Engineer: The target is the probable transcription termination protein NusA, possibly a single domain of it: MSTSRIRLGGDEMRYIALFENITGATANDCVIDGEGDRIIFVAKPGEMGLAIGKGGKNINMLRKMTGKPIEVVEFGDTVEGLVRNCLAPAKVKEIRITERPDRKIVVVEVDPKDKALAIGKNGRTIDKTRMLAKRYYQIDHVQIA

The starting design is a 63-residue minibinder: ERRLLDELKMQRAESALELAKEARERGNPAEFRFYMRFFIRAYNQLPPEMRREAIRKFREMMQ

Where do they meet?

Analyst: Binder helix 1 lays Leu4, Leu5 and Leu8 on a patch around target Phe75 and Tyr136, then follows the target loop from Ile6 to Gly10. Helix 2 sets Phe34, Tyr35 and Phe38 against the target helix bearing Met13 and Arg14. All structures and outcomes here are computed predictions, not assay measurements.

Engineer: What do L8V and M10T in helix 1 do?

Analyst: They make a poorer predicted binder. Val8 still meets target Phe75 and Tyr136 and adds Asn28, while position 10 has no lasting contact either way. The contacts don't explain the drop.

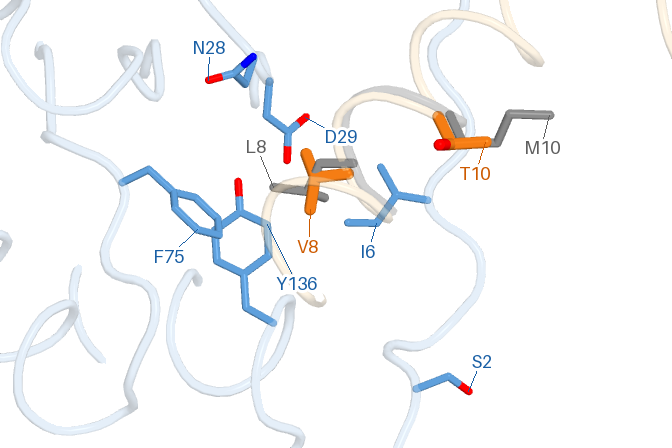
L8V and M10T, old side chains gray and new orange, with target residues including Asn28, Phe75 and Tyr136 blue. These views use one predicted model apiece and draw its polar contacts as dashes; the discussion ignores those that don't recur across predictions.

Engineer: And A16G in helix 1 with E31I in helix 2?

Analyst: That is also a poorer predicted binder. Isoleucine cannot keep Glu31's salt bridge to target Arg14, and binder Leu19 and Phe34 lose target Met13. Glycine may also loosen the helix, so either mutation could be responsible.

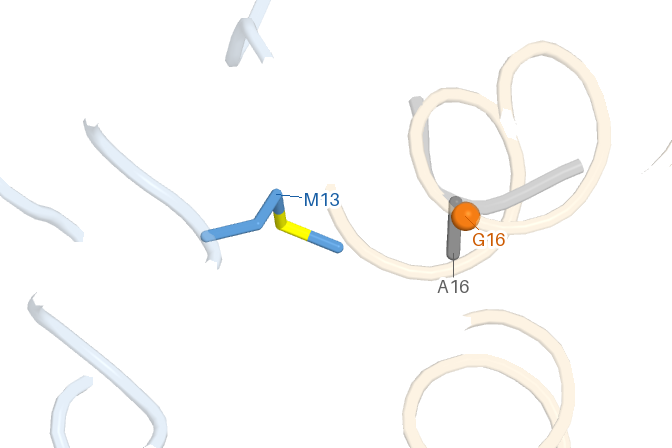
A16G beside target Met13.

Engineer: What about L8R and S15A in helix 1?

Analyst: The result is a far poorer predicted binder, with no reliable placement. Arginine may fit badly against target Phe75 and Tyr136, and alanine lacks the hydroxyl that probably links Ser15 to the backbone of target Leu8.

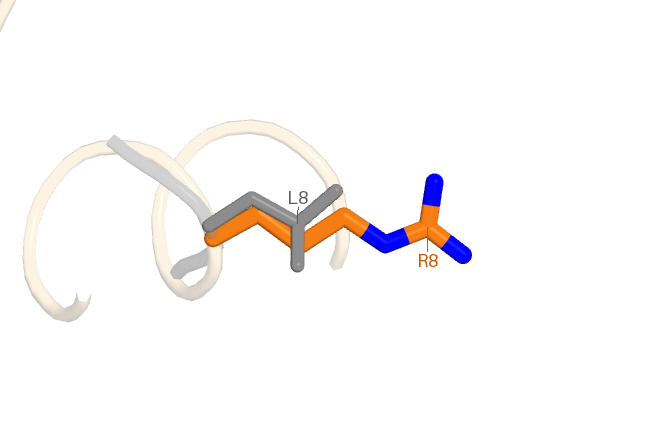
L8R, with the old binder overlaid on the new pose.

Engineer: How do E31D and R41V in helix 2 fare?

Analyst: They give a better predicted binder, which becomes the working design. The shorter Asp31 keeps the salt bridge to target Arg14, while Val41 gives up the one to target Glu20. Elsewhere, binder Ala16 settles against target Met13 and binder Glu18 pairs with target Arg5, so the gain may come from a shifted fit.

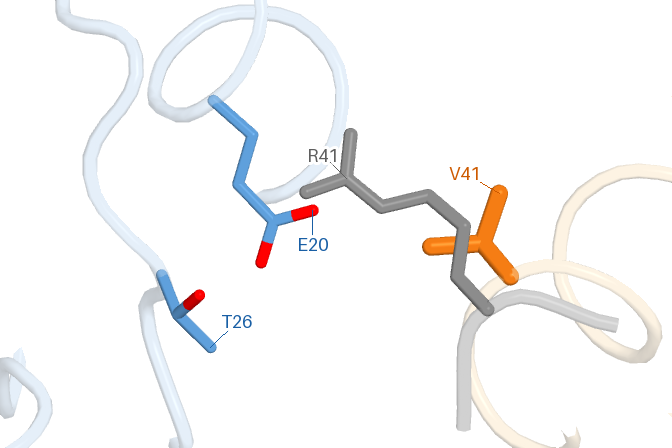
R41V with target Glu20 and Thr26.

Engineer: What follows from R3Q in the opening loop and S15V in helix 1?

Analyst: A far poorer predicted binder, whose position is uncertain. Glutamine cannot keep Arg3's salt bridge to target Asp77, and branched valine may crowd the target loop where Ser15 forms its hydrogen bond.

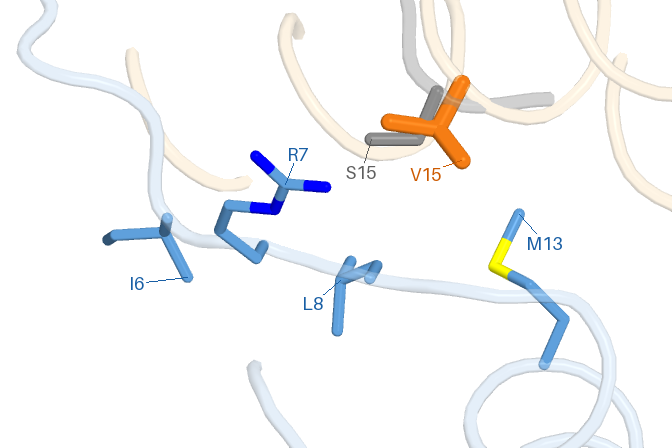
S15V with target Ile6, Arg7, Leu8 and Met13.

Engineer: Suppose helix 1 takes R12Y and A16L.

Analyst: Then it is a much poorer predicted binder, without a dependable pose. Tyrosine removes the charge that pairs Arg12 with target Glu20, and leucine may be too large for Ala16's place against target Met13.

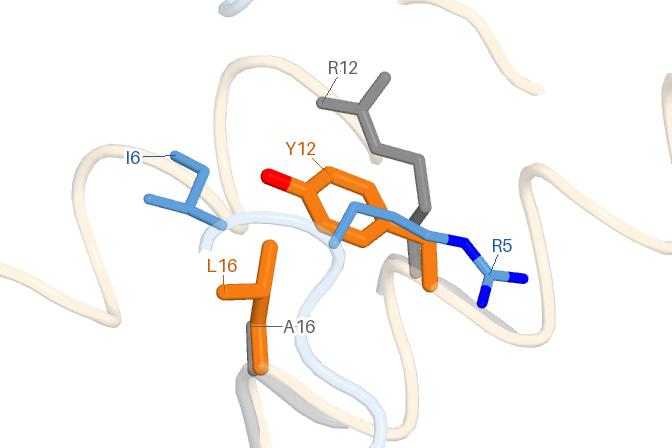
R12Y and A16L with target Arg5 and Ile6, the old binder overlaid on the new pose.

Engineer: And E7Q with L8F, in the same helix?

Analyst: This step yields a far poorer predicted binder. Gln7 gains a hydrogen bond to target Thr3 and Phe8 reaches target Ile6, but binder Leu5 and Arg12 leave target Asn28, and the salt bridge to target Asp77 breaks. The bulky ring may displace its neighbors.

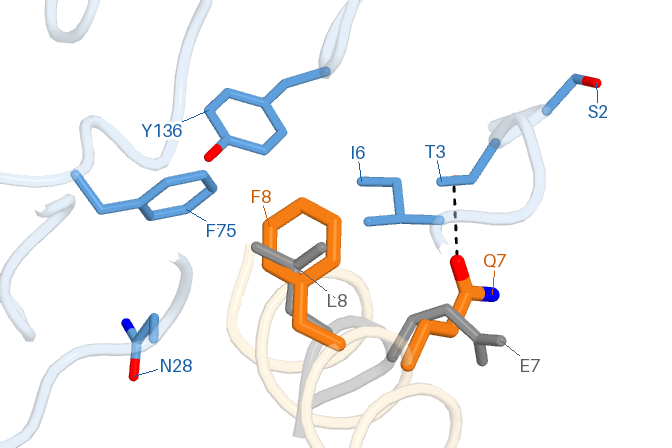
L8F and E7Q with target Thr3, Ile6, Asn28, Phe75 and Tyr136.

Engineer: What happens with L5H, L8A and L19Y in helix 1, plus Q45Y in helix 2?

Analyst: It is a far poorer predicted binder that cannot be placed with confidence. Two leucines covering target Phe75 disappear, as does the one on target Gly9 and Met13. Losing that hydrophobic cover probably matters more than replacing the peripheral Gln45.

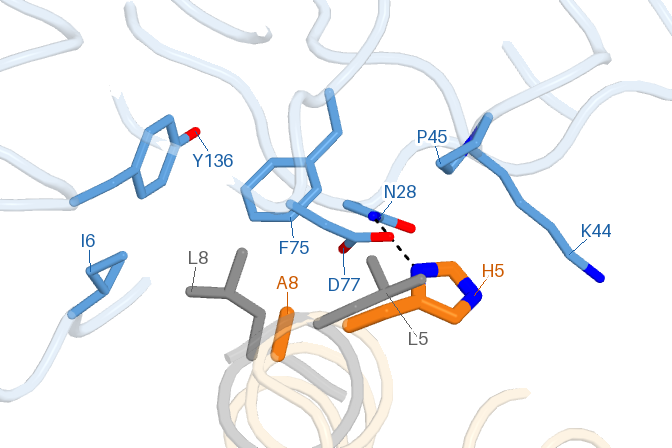
L5H and L8A with target Asn28, Pro45, Phe75 and Tyr136.

Engineer: What about Q11E in helix 1 and F38Y in helix 2?

Analyst: The pair makes a poorer predicted binder. Glu11 trades packing and a backbone hydrogen bond at target Ile6 for a salt bridge to target Arg5, which binder Glu18 loses. Tyr38 keeps phenylalanine's partners, but binder Ala16 and Phe34 come off target Met13.

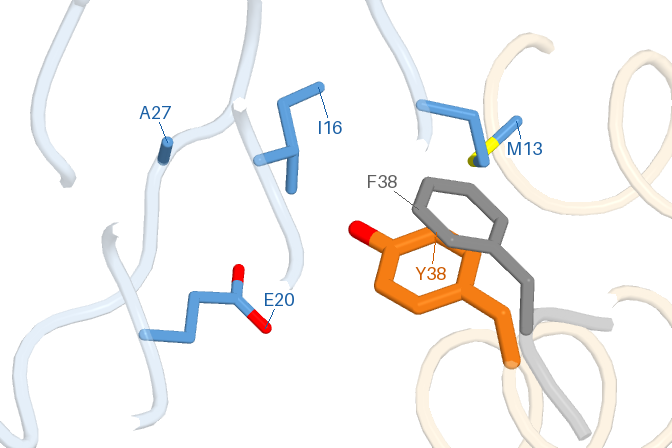
F38Y with target Met13, Ile16, Glu20 and Ala27.

Engineer: And Q11D with R12H, side by side in helix 1?

Analyst: That is a better predicted binder, and both mutations carry forward. Asp11 keeps glutamine's contacts. His12 exchanges arginine's links to target Glu20, Ala27 and Asn28 for packing and a hydrogen bond at target Asp29. Binder Leu8 also reaches Asp29 while leaving target Phe75, suggesting that the shorter side chains let the helix reseat.

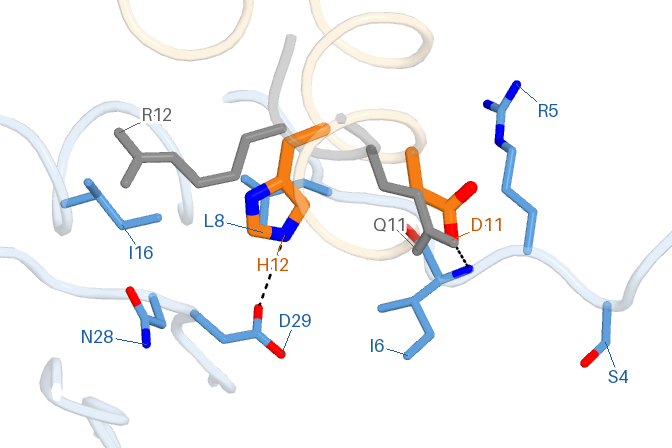
R12H and Q11D with target Arg5, Ile6, Leu8 and Asp29.

Engineer: How does helix 1 take L5I, E7R, L8V and D11V together?

Analyst: They produce a better predicted binder, the new working design. Ile5 keeps leucine's partners, Arg7 only grazes target Tyr136, and Val8 drops target Ile6, which Val11 holds without aspartate's hydrogen bond. Binder Lys9 gains target Ala27 and Asn28, though Ser15's hydrogen bond and salt bridges to target Arg5 and Arg7 go. A nonpolar neighbor may suit Ile6, but no mutation is isolated, and L8V also appears in an earlier losing step.

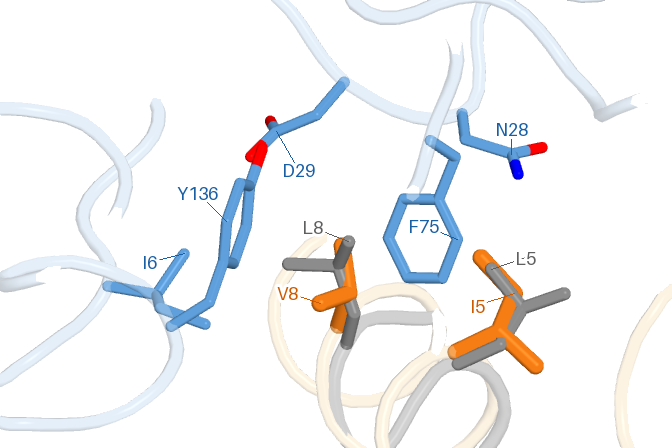
L8V and L5I with target Ile6, Asn28, Asp29, Phe75 and Tyr136.

Engineer: What of I5L and V11A in helix 1, with Y35F and V41K in helix 2?

Analyst: It is about as good a predicted binder, so the working design stays. Packing at positions 5, 11 and 35 persists. Lys41 adds a salt bridge to target Glu20, while Phe35 loses the hydrogen bond to target Arg14 and binder Lys9 lets go. Gains and losses may cancel.

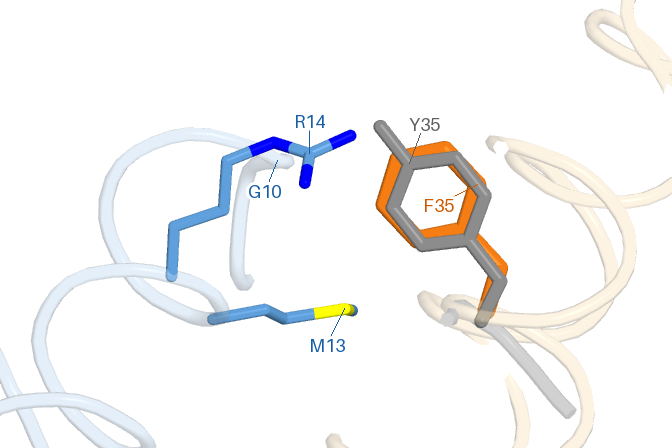
Y35F with target Gly10, Met13 and Arg14.

Engineer: And V11N in helix 1 with D31E in helix 2?

Analyst: A poorer predicted binder results. Asn11 keeps target Ile6 and adds Thr3, and Glu31 still pairs with target Arg14. Binder Val8 loses target Asp29, but the contacts offer no clear explanation.

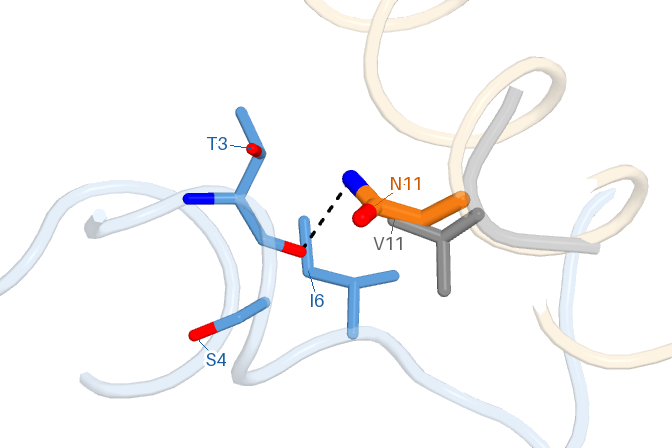
V11N with target Thr3, Ser4 and Ile6.

Engineer: What do S15M in helix 1 and F34E in helix 2 do?

Analyst: They make a far poorer predicted binder. Met15, like serine, only brushes the target. Glu34 forms a salt bridge to target Arg14 but abandons the ring's packing on target Met13 and Ala17, a hydrophobic surface that a charge probably suits badly.

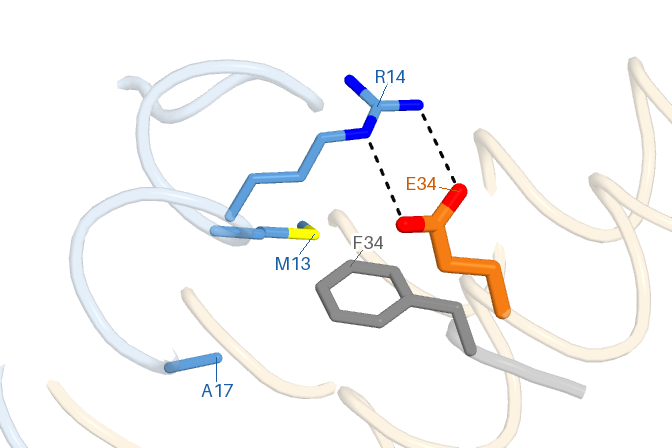
F34E with target Met13, Arg14 and Ala17.

Engineer: Suppose K9H and L19Y in helix 1 join F38M and Q45N in helix 2.

Analyst: That too is a much poorer predicted binder. His9 loses the hydrogen bond to target Ala27, Met38 loses target Leu8, and position 45 remains marginal. Tyr19 adds target Gly10, but its bulk may be why binder Ala16 lifts off target Met13.

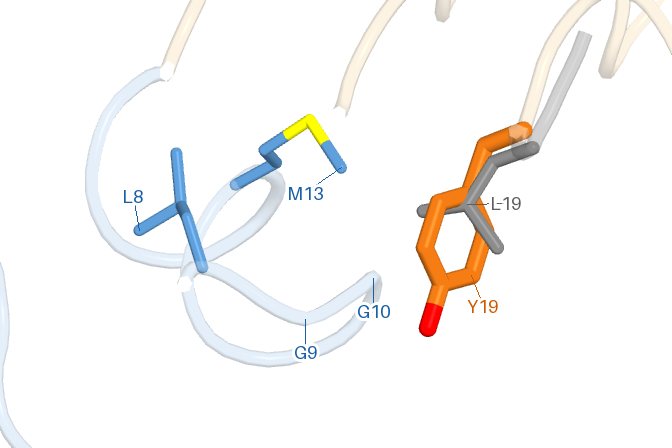
L19Y with target Leu8, Gly9, Gly10 and Met13.

Engineer: How about K9F in helix 1 and Y35F in helix 2?

Analyst: The outcome is a comparable predicted binder, and neither mutation is kept. Both positions retain their packing while losing hydrogen bonds, to target Ala27 and Arg14 respectively. Those bonds therefore seem dispensable.

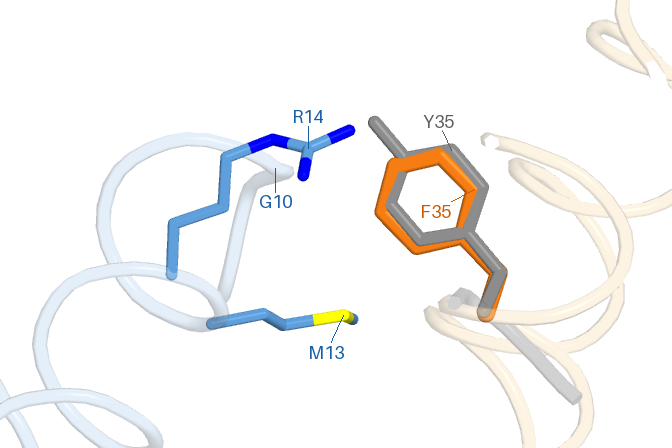
Y35F beside target Gly10, Met13 and Arg14.

Engineer: And V8Q, S15Y and A16F in helix 1, with F38Y in helix 2?

Analyst: This is a far poorer predicted binder, with no trustworthy placement. Large rings replace two small residues facing target Met13 and probably crowd it. Positions 8 and 38 also gain polar groups where nonpolar side chains rest on target Tyr136 and Ile16.

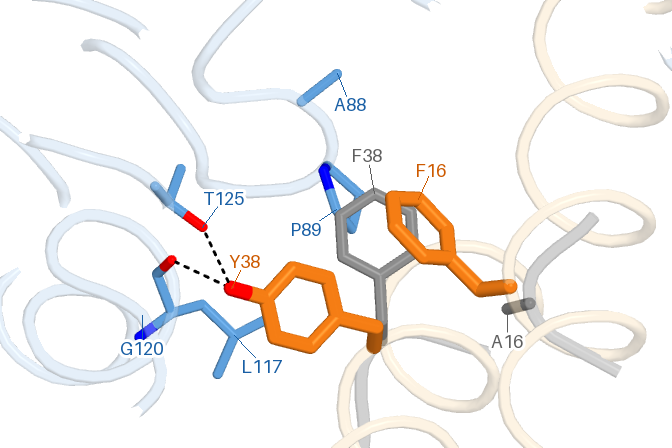
F38Y and A16F with target Ala88, Pro89 and Leu117, the old binder overlaid on the new pose.

Engineer: Which design is best overall?

Analyst: The one carrying L5I, E7R, L8V, Q11V, R12H, E31D and R41V, a far better predicted binder than the start, with a confidently modelled interface: ERRLIDRVKMVHAESALELAKEARERGNPADFRFYMRFFIVAYNQLPPEMRREAIRKFREMMQ

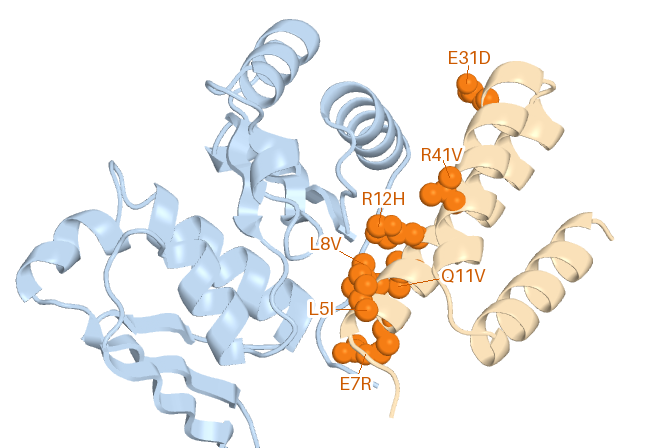
The final complex, target pale blue and binder pale orange, with side chains that differ from the start as orange spheres.

Engineer: So what does this target want?

Analyst: Mutations come in groups, so individual preferences are inferred. The predictions favor aliphatic residues at binder positions 4, 5 and 8 around target Phe75 and Tyr136, valine at 11 on target Ile6, and histidine at 12 facing target Asp29. Around target Met13 they favor binder Leu19 and rings at 34, 35 and 38, with small residues at 15 and 16, and binder Asp31 paired with target Arg14. Salt bridges to target Glu20 and the hydroxyl of binder Tyr35 look optional. The predictions disfavor bulk at 15 or 16, arginine or phenylalanine at 8, tyrosine at 19 or 38, and trading the ring at 34 for a charge.